Side-chain substitutions in a minibinder against a cupin protein

The starting design was a 75-residue helical minibinder directed at a cupin domain-containing protein from Desulfovibrionaceae. Modelling could not place it on the target with any confidence. Every structure and verdict on binding here was computed, not measured.

Target sequence: MKADLPAMISKLPEISMPMEEVKGYLIQGQTNQAIFFIAKAGTLLPDHTHAAQWGIIIDGEFEITINGKKTLYRKGDSYFIPENTVHSGYYVTDVISFDVFDDKNKFHIKP

Starting binder sequence: DELEDIMRMISRNFRLARSIPDEELRRRYRRALRRFFASVDFDDDDDDFFEDLYRLLKEQRKDIEEILRRRRRRQ

This is the structural model for those sequences.
């Protein structure tokens, strides 16, 4: 249904993601990228690294594992993942998050 | 363009904050964003979302600049 996404998110260009269970909508900056992520419950993000990331949960419950430590984040909770820090994620529920990456070229708009 | 202004402000706030040992900045920045996003209600018609985010980032920029100014005086 078209009404499933708020207008403020659906207006943004969608990015390419390696998995169907996670969609992203991009705000492109000069030195960074901000993404609204919409993810399905049960989805696992395997261990990875990248430039520094700030994130906030808008809705749902998202678990992040950093250096073996698991932390559960809920609506209004924020997290910071330093550059080149190995981490993984697990979407406990359907989740909407807003994340900013200190990399202007990490994500690409869907063709 | 409202979205371009927002991204310029985010970029500038991150750049300004990089130069500070950053517990105070992280706390202020995190707190402001937490309050903003905790108040989001997707059931409402919220055409003001990006305007409100822009205002928040503008206030954060003001806070960051004051912290940097105070640190220069202390050095």
């Amino acid at each position: 249904m078209k009404a499933d996404l708020p207008a403020m998110i659906s207006k943004l260009p969608e990015i390419s993601m390696p998995m169907e269970e996670v969609k992203g909508y991009l705000i492109q900056g000069q030195t960074n990228q901000a993404i609204f992520f919409i993810a399905k419950a049960g989805t696992l993000l395997p261990d990875h690294t990248h430039a520094a990331q700030w994130g906030i949960i808008i809705d749902g419950e998202f678990e992040i594992t950093i250096n073996g430590k698991k932390t559960l984040y809920r609506k209004g909770d924020s997290y910071f993942i330093p550059e080149n820090t190995v981490h993984s994620g697990y979407y406990v529920t359907d989740v909407i998050s807003f994340d900013v990456f200190d990399d202007k070229n990490k994500f690409h708009i869907k063709p | 363009d409202e979205l371009e202004d927002i991204m310029r402000m985010i970029s500038r706030n991150f750049r300004l904050a990089r130069s500070i040992p950053d517990e105070e900045l992280r706390r202020r920045y995190r707190r402001a964003l937490r309050r903003f996003f905790a108040s989001v209600d997707f059931d409402d018609d919220d055409d003001d979302f990006f305007e409100d985010l822009y205002r928040l980032l503008k206030e954060q920029r003001k806070d960051i600049e004051e912290i940097l100014r105070r640190r220069r005086r202390r050095q």

Substitutions always refer to the binder. Each mutant was built on the current lead, the best design up to that point, and compared with it.

1. I10Y/F42A/F50L changed helix 1, the loop between helices 2 and 3, and helix 3. With the starting design unplaced, the old residues had no assignable partners. The mutant underperformed in silico and was dropped. Its position was also uncertain, so contacts offered no explanation.

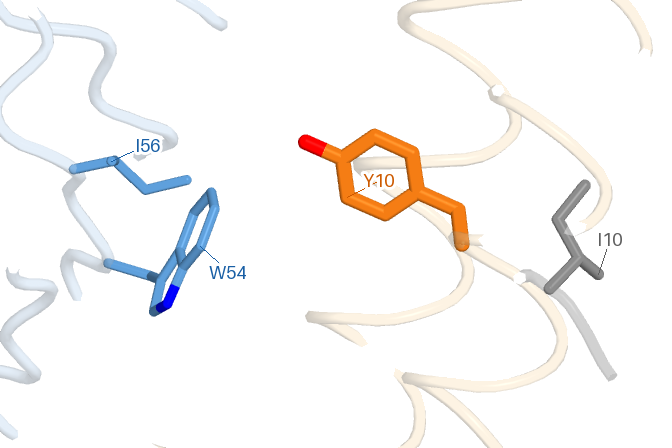
I10Y near target Trp54 and Ile56, with the old binder laid onto the new pose (old side chain gray, new one orange, target residues blue). Throughout, dashed lines are the polar contacts of just the one model drawn; some don't hold up in repeat predictions, and the text doesn't count them.

2. S11Q/F42A lengthened a polar side chain in helix 1 and trimmed the loop phenylalanine, neither of which had known contacts. This mutant underperformed in silico. It found no dependable placement, and neither substitution could be singled out.

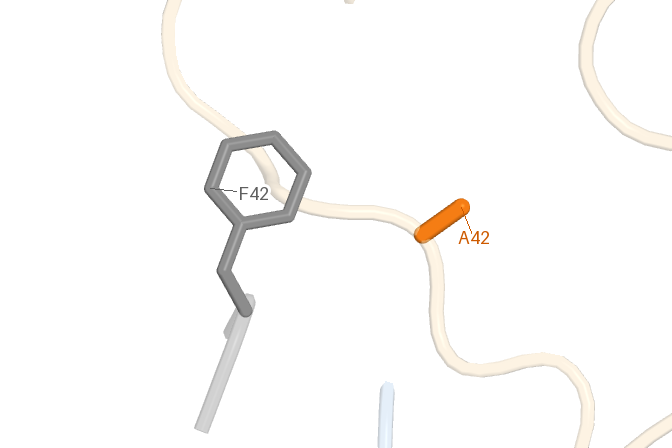
F42A, with the old binder laid onto the new pose and no target residue close enough to draw.

3. F49W enlarged an aromatic residue in helix 3 whose partners were still undefined. The modelled interface deteriorated, leaving the starting design as the current lead. The indole may have been too bulky, but no reliable pose emerged to support that idea.

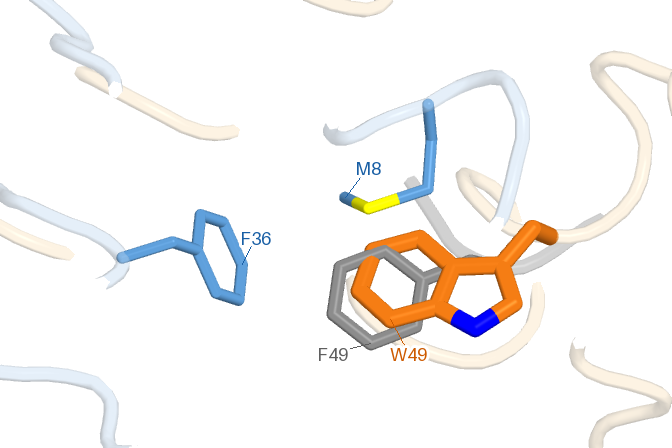
F49W beside target Met8 and Phe36.

4. A17S/L33F put a hydroxyl in helix 1 and a ring in helix 2, at positions without established contacts. The mutant outperformed the starting design in silico and became the current lead. It now had a credible pose, with binder Phe33 against target Ile56 and Ser17 making no lasting contact. The hydrophobic pairing may have helped, although the two substitutions were not separated.

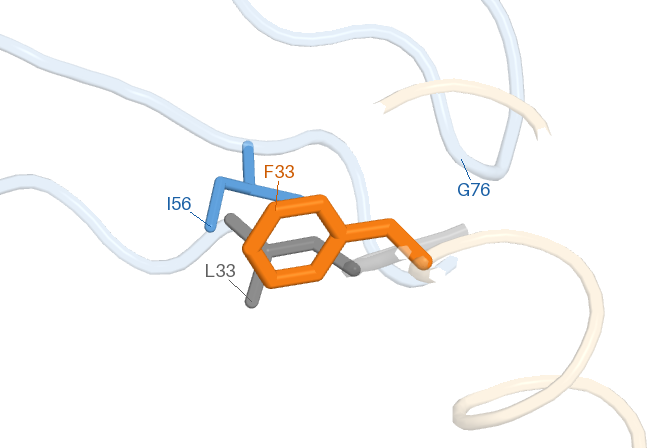
L33F near target Ile56 and Gly76, with the old binder laid onto the new pose.

5. Q60A shortened a helix 3 glutamine that had no persistent partner on the target. The modelled interface deteriorated, and Gln60 was retained. The pose became uncertain again, a result the contacts did not explain.

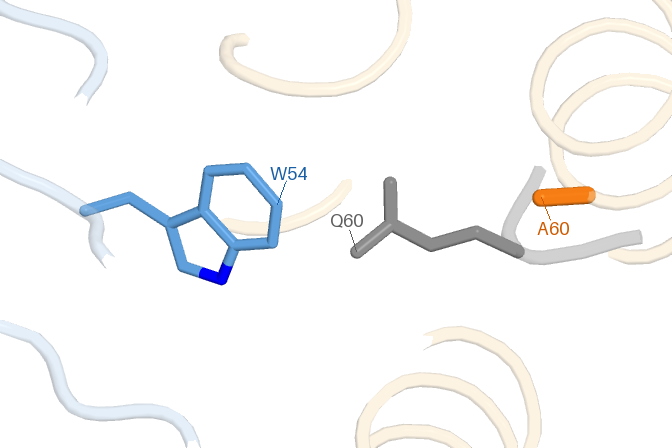
Q60A near target Trp54.

6. F14P replaced a helix 1 ring that lay against target Ala52, Trp54, Phe80 and Asp102. The mutant underperformed by a wide margin in silico and was discarded. It could no longer be placed reliably. Proline lacks the amide hydrogen needed for helical hydrogen bonding, so distortion of helix 1 was a likely cause.

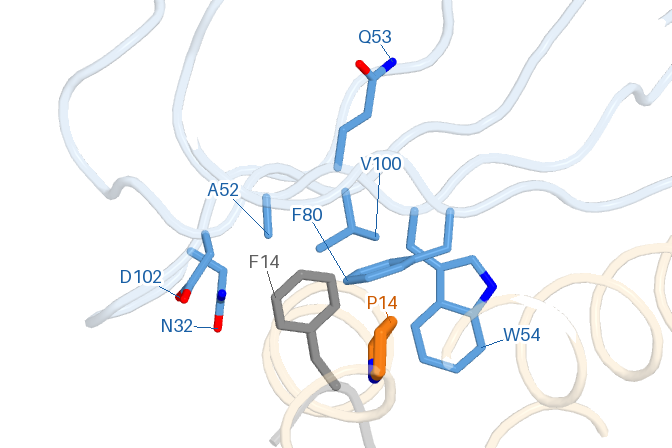
F14P laid onto the earlier pose, with target residues including Ala52, Trp54, Phe80 and Asp102.

7. F42I/F49V/Q60M exchanged two rings for β-branched side chains and a glutamine for methionine. Binder Phe42 had rested on target Pro6, Met8 and Ile58, and Phe49 on target Met8 and Phe36, while Gln60 had no regular partner. The modelled interface deteriorated sharply, and the mutant was rejected. No trustworthy pose remained. Reduced coverage of target Met8 was one possible cause, but no substitution was isolated.

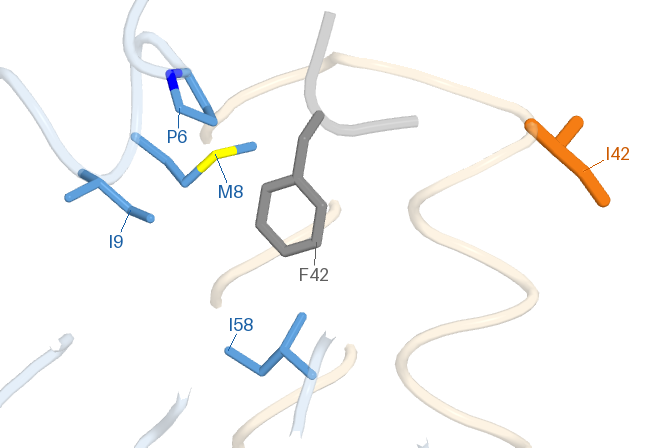
F42I laid onto the earlier pose, with target Pro6, Met8, Ile9 and Ile58.

8. F37V shrank a helix 2 residue that contacted target Ile56 and Ile58. The modelled interface improved, and the substitution was carried forward. Valine kept both partners and added target Lys75, although binder Met7 lost target Gln33. A compact hydrophobic group apparently sufficed here, and may have let this version of helix 2 settle more comfortably.

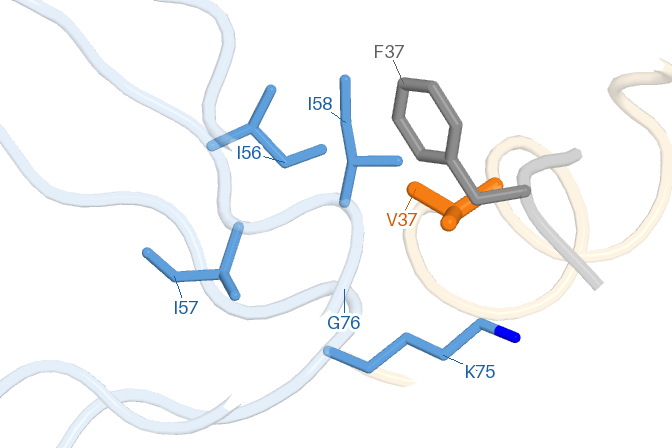
F37V among target Ile56, Ile57, Ile58, Lys75 and Gly76.

9. L53V altered a helix 3 leucine that only grazed target Trp54 and Phe98. In silico, the mutant underperformed severely, so leucine stayed. The model lost its well-defined placement. Such light contacts hardly accounted for this; valine's shorter reach and lower helix propensity may have disturbed the binder's own packing.

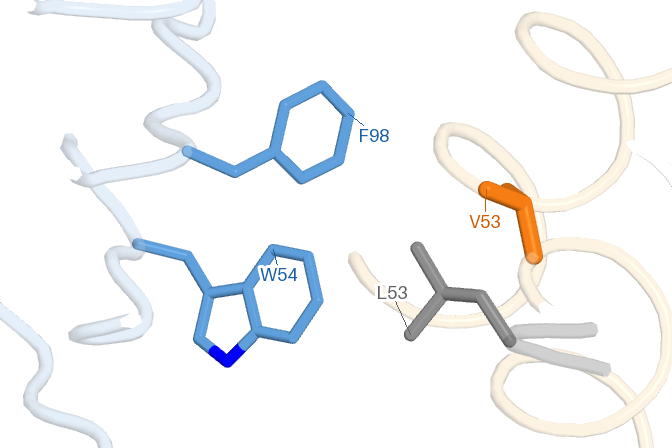
L53V beside target Trp54 and Phe98.

10. F14Q/Y29N/D46P changed one residue in each helix. Binder Phe14 by now touched only target Phe80, Tyr29 had no stable partner, and Asp46 brushed target Met8. The mutant outperformed the current lead in silico and replaced it. Gln14 kept the Phe80 contact, Asn29 stayed unengaged, and Pro46 sat against Met8. Binder Phe36, Val37 and Phe42 also gained target Ile56, Gly76 and Ile9, respectively. Proline is easily accommodated near the start of a helix and may have suited methionine better than a carboxylate did, though the gain belonged to the set.

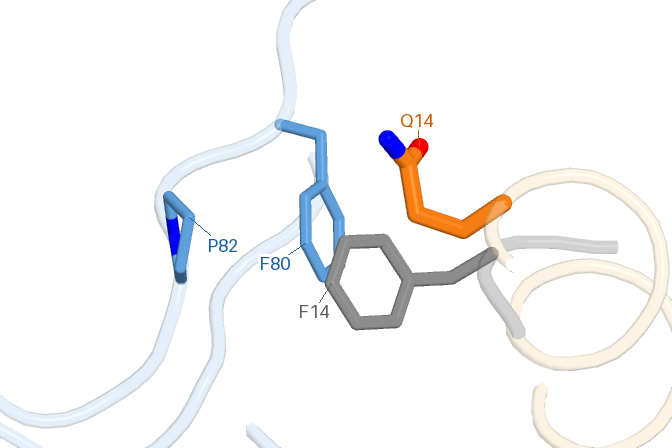
F14Q near target Phe80 and Pro82.

11. I10L/F36L/V37A modified binder Ile10, which touched target Trp54; binder Phe36, which touched target Ile56; and binder Val37, which touched target Ile56, Ile58, Lys75 and Gly76. The modelled interface deteriorated, and none was kept. Leu10 added target Val100, but Leu36 disengaged and Ala37 held only Lys75. The pose shifted, creating some new contacts while binder Leu3 lost target Asn32, Ala34 and Val100. Trimming two neighbours in helix 2 may have left the target's isoleucines poorly covered.

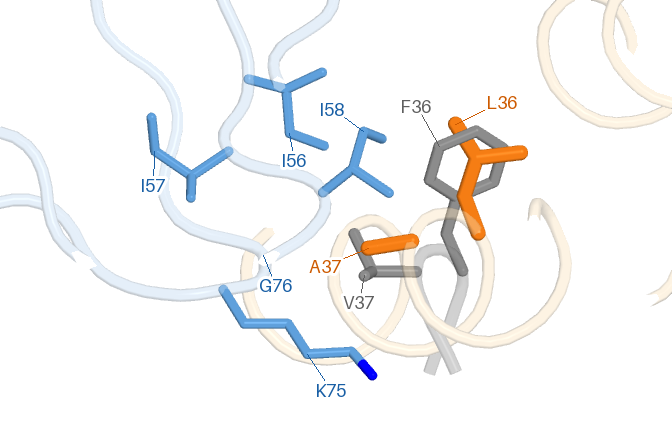
V37A and F36L near target Ile56, Ile57, Ile58, Lys75 and Gly76.

12. L3A truncated a leucine near the start of helix 1 that nestled against target Asn32, Gln33, Ala34 and Val100. The mutant underperformed in silico and was set aside. Alanine merely skimmed target Ile27, Asn32, Ala34 and Val100, and binder Arg26 lost target Asp77. A methyl group was probably too small to fill this site.

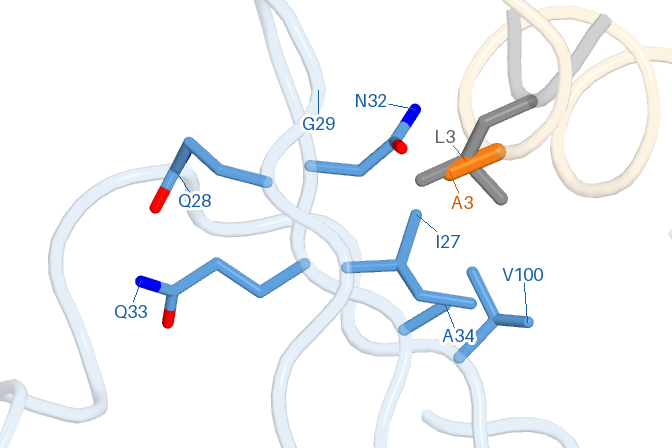
L3A among target residues including Ile27, Asn32, Gln33, Ala34 and Val100.

13. R34K/F42V changed helix 2 and the following loop. Binder Arg34 had lightly touched target Lys75 and Gly76. Phe42 had contacted target Pro6, Met8, Ile9, Phe36 and Ile58, with a backbone hydrogen bond to Met8. The modelled interface was essentially unchanged in quality, and the current lead stood. Lys34 only brushed Lys75, Val42 disengaged, and several other contacts lapsed. Binder Val40 gained target Ile58 and Leu3 gained target Gly29, perhaps compensating. The loop's contacts thus seemed dispensable in this setting.

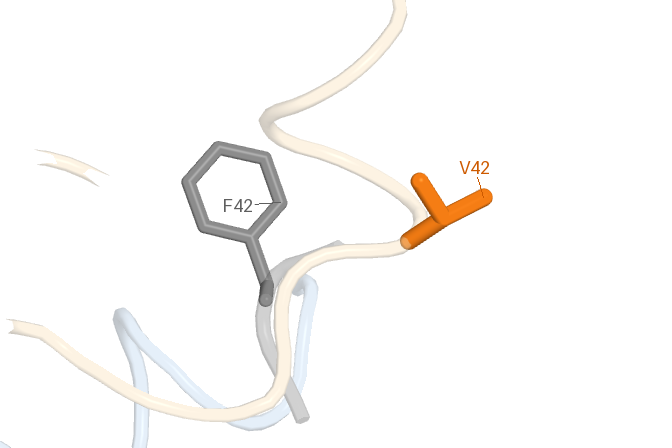
F42V, with the old binder laid onto the new pose and no target residue within drawing range.

14. F33S put a small polar residue in helix 2 where the ring had lain across target Ile56, Gly76 and Ser78. This mutant outperformed the current lead in silico and took its place. Ser33 stayed against Gly76 and hydrogen-bonded to its backbone, while binder Gln60 gained a hydrogen bond to target Ser78. Binder Val37 lost target Ile56, and Phe42 lost target Met8 and Phe36. The ring had appeared in an earlier improvement, but serine seemed the better match, probably because it satisfied exposed backbone and freed access to Ser78.

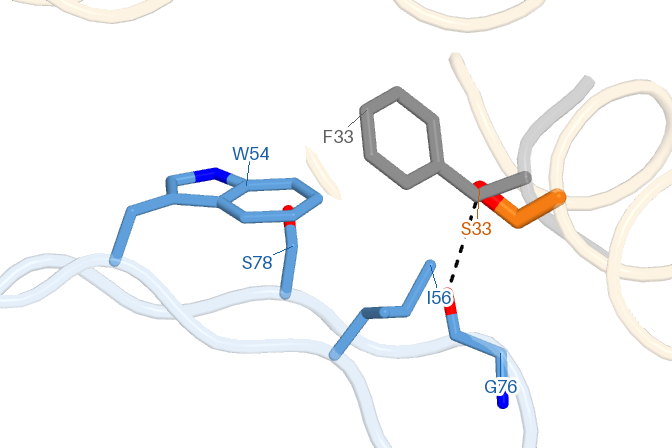
F33S with target Trp54, Ile56, Gly76 and Ser78.

15. R26E/P46N/F49M reversed a charge in helix 2 and changed two residues in helix 3. Binder Arg26 had contacted target Tyr73 and Asp77, Pro46 target Met8, and Phe49 target Met8, Phe36 and Phe98. The mutant roughly matched the current lead in silico and was not adopted. Glu26 and Asn46 made no lasting contacts, but Met49 kept all of phenylalanine's partners, suggesting that a flexible hydrophobic chain could serve there. Why the losses cost so little was unclear.

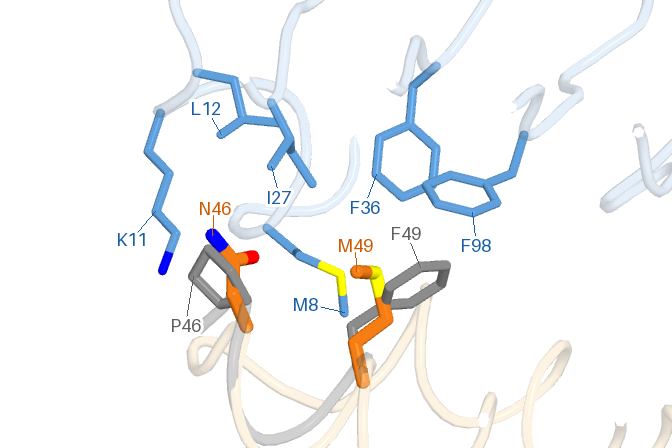
F49M and P46N with target residues including Met8, Ile27, Phe36 and Phe98.

16. I10A/V37F/F42L shrank position 10, restored the ring at 37 and put leucine in the loop. Binder Ile10 had touched target Trp54 and Val100, and Val37 target Ile58 and Lys75, while Phe42 no longer had a consistent partner. The modelled interface improved, and all three were kept. Ala10 met target Trp54 and Phe80, and Phe37 added target Gly76. Leu42 engaged target Pro6, Met8 and Phe36, with a backbone hydrogen bond to Met8. Binder Ile6 and Met7 gained target Trp54 and Gln53, respectively, perhaps because alanine let helix 1 approach more closely. No substitution could be credited alone, and valine's earlier advantage at 37 may have depended on its surroundings.

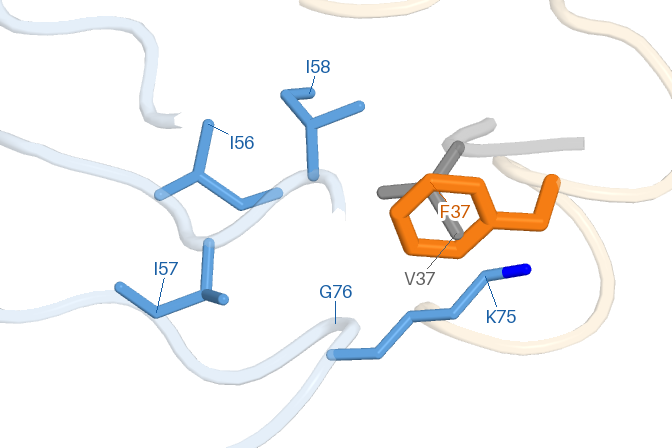
V37F among target Ile56, Ile57, Ile58, Lys75 and Gly76.

Mutant 16 was the best design overall. It differed from the start by I10A/F14Q/A17S/Y29N/L33S/F42L/D46P, far outperformed it in silico and had a confidently predicted interface.

Final binder sequence: DELEDIMRMASRNQRLSRSIPDEELRRRNRRASRRFFASVDLDDDPDDFFEDLYRLLKEQRKDIEEILRRRRRRQ

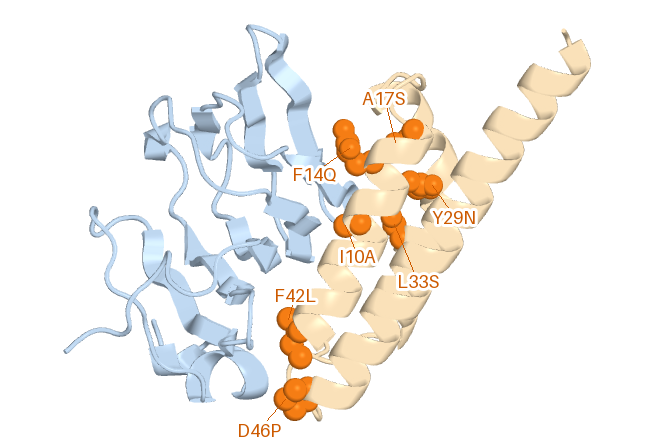
The final complex, with the target pale blue, the binder pale orange and side chains that differ from the start as orange spheres.

The predictions favored broad hydrophobic coverage of the target's strands. In helix 1, binder Leu3 filled the site around target Ile27 and Ala34, while Ile6, Met7 and a small Ala10 covered the surface formed by target Trp54, Phe80 and Val100. In helix 2, binder Phe36 covered target Ile56, and position 37 accepted valine or phenylalanine against target Ile58. Binder Leu42, Pro46 and Phe49 surrounded target Met8, with methionine tolerated at 49, and Leu53 lay against target Trp54 and Phe98.

At the polar margin, the models favored a small hydrogen-bonding residue at binder position 33 for the backbone of target Gly76, and glutamine at 60 for target Ser78. Binder Arg26 formed a salt bridge with target Asp77, although one mutant lost that contact with little net effect.

The clearest things to avoid were proline at binder position 14, valine at 53, alanine at 3 or 60, and tryptophan at 49, each disfavored on its own. The predictions also argued, less directly, against trimming positions 36 and 37 together.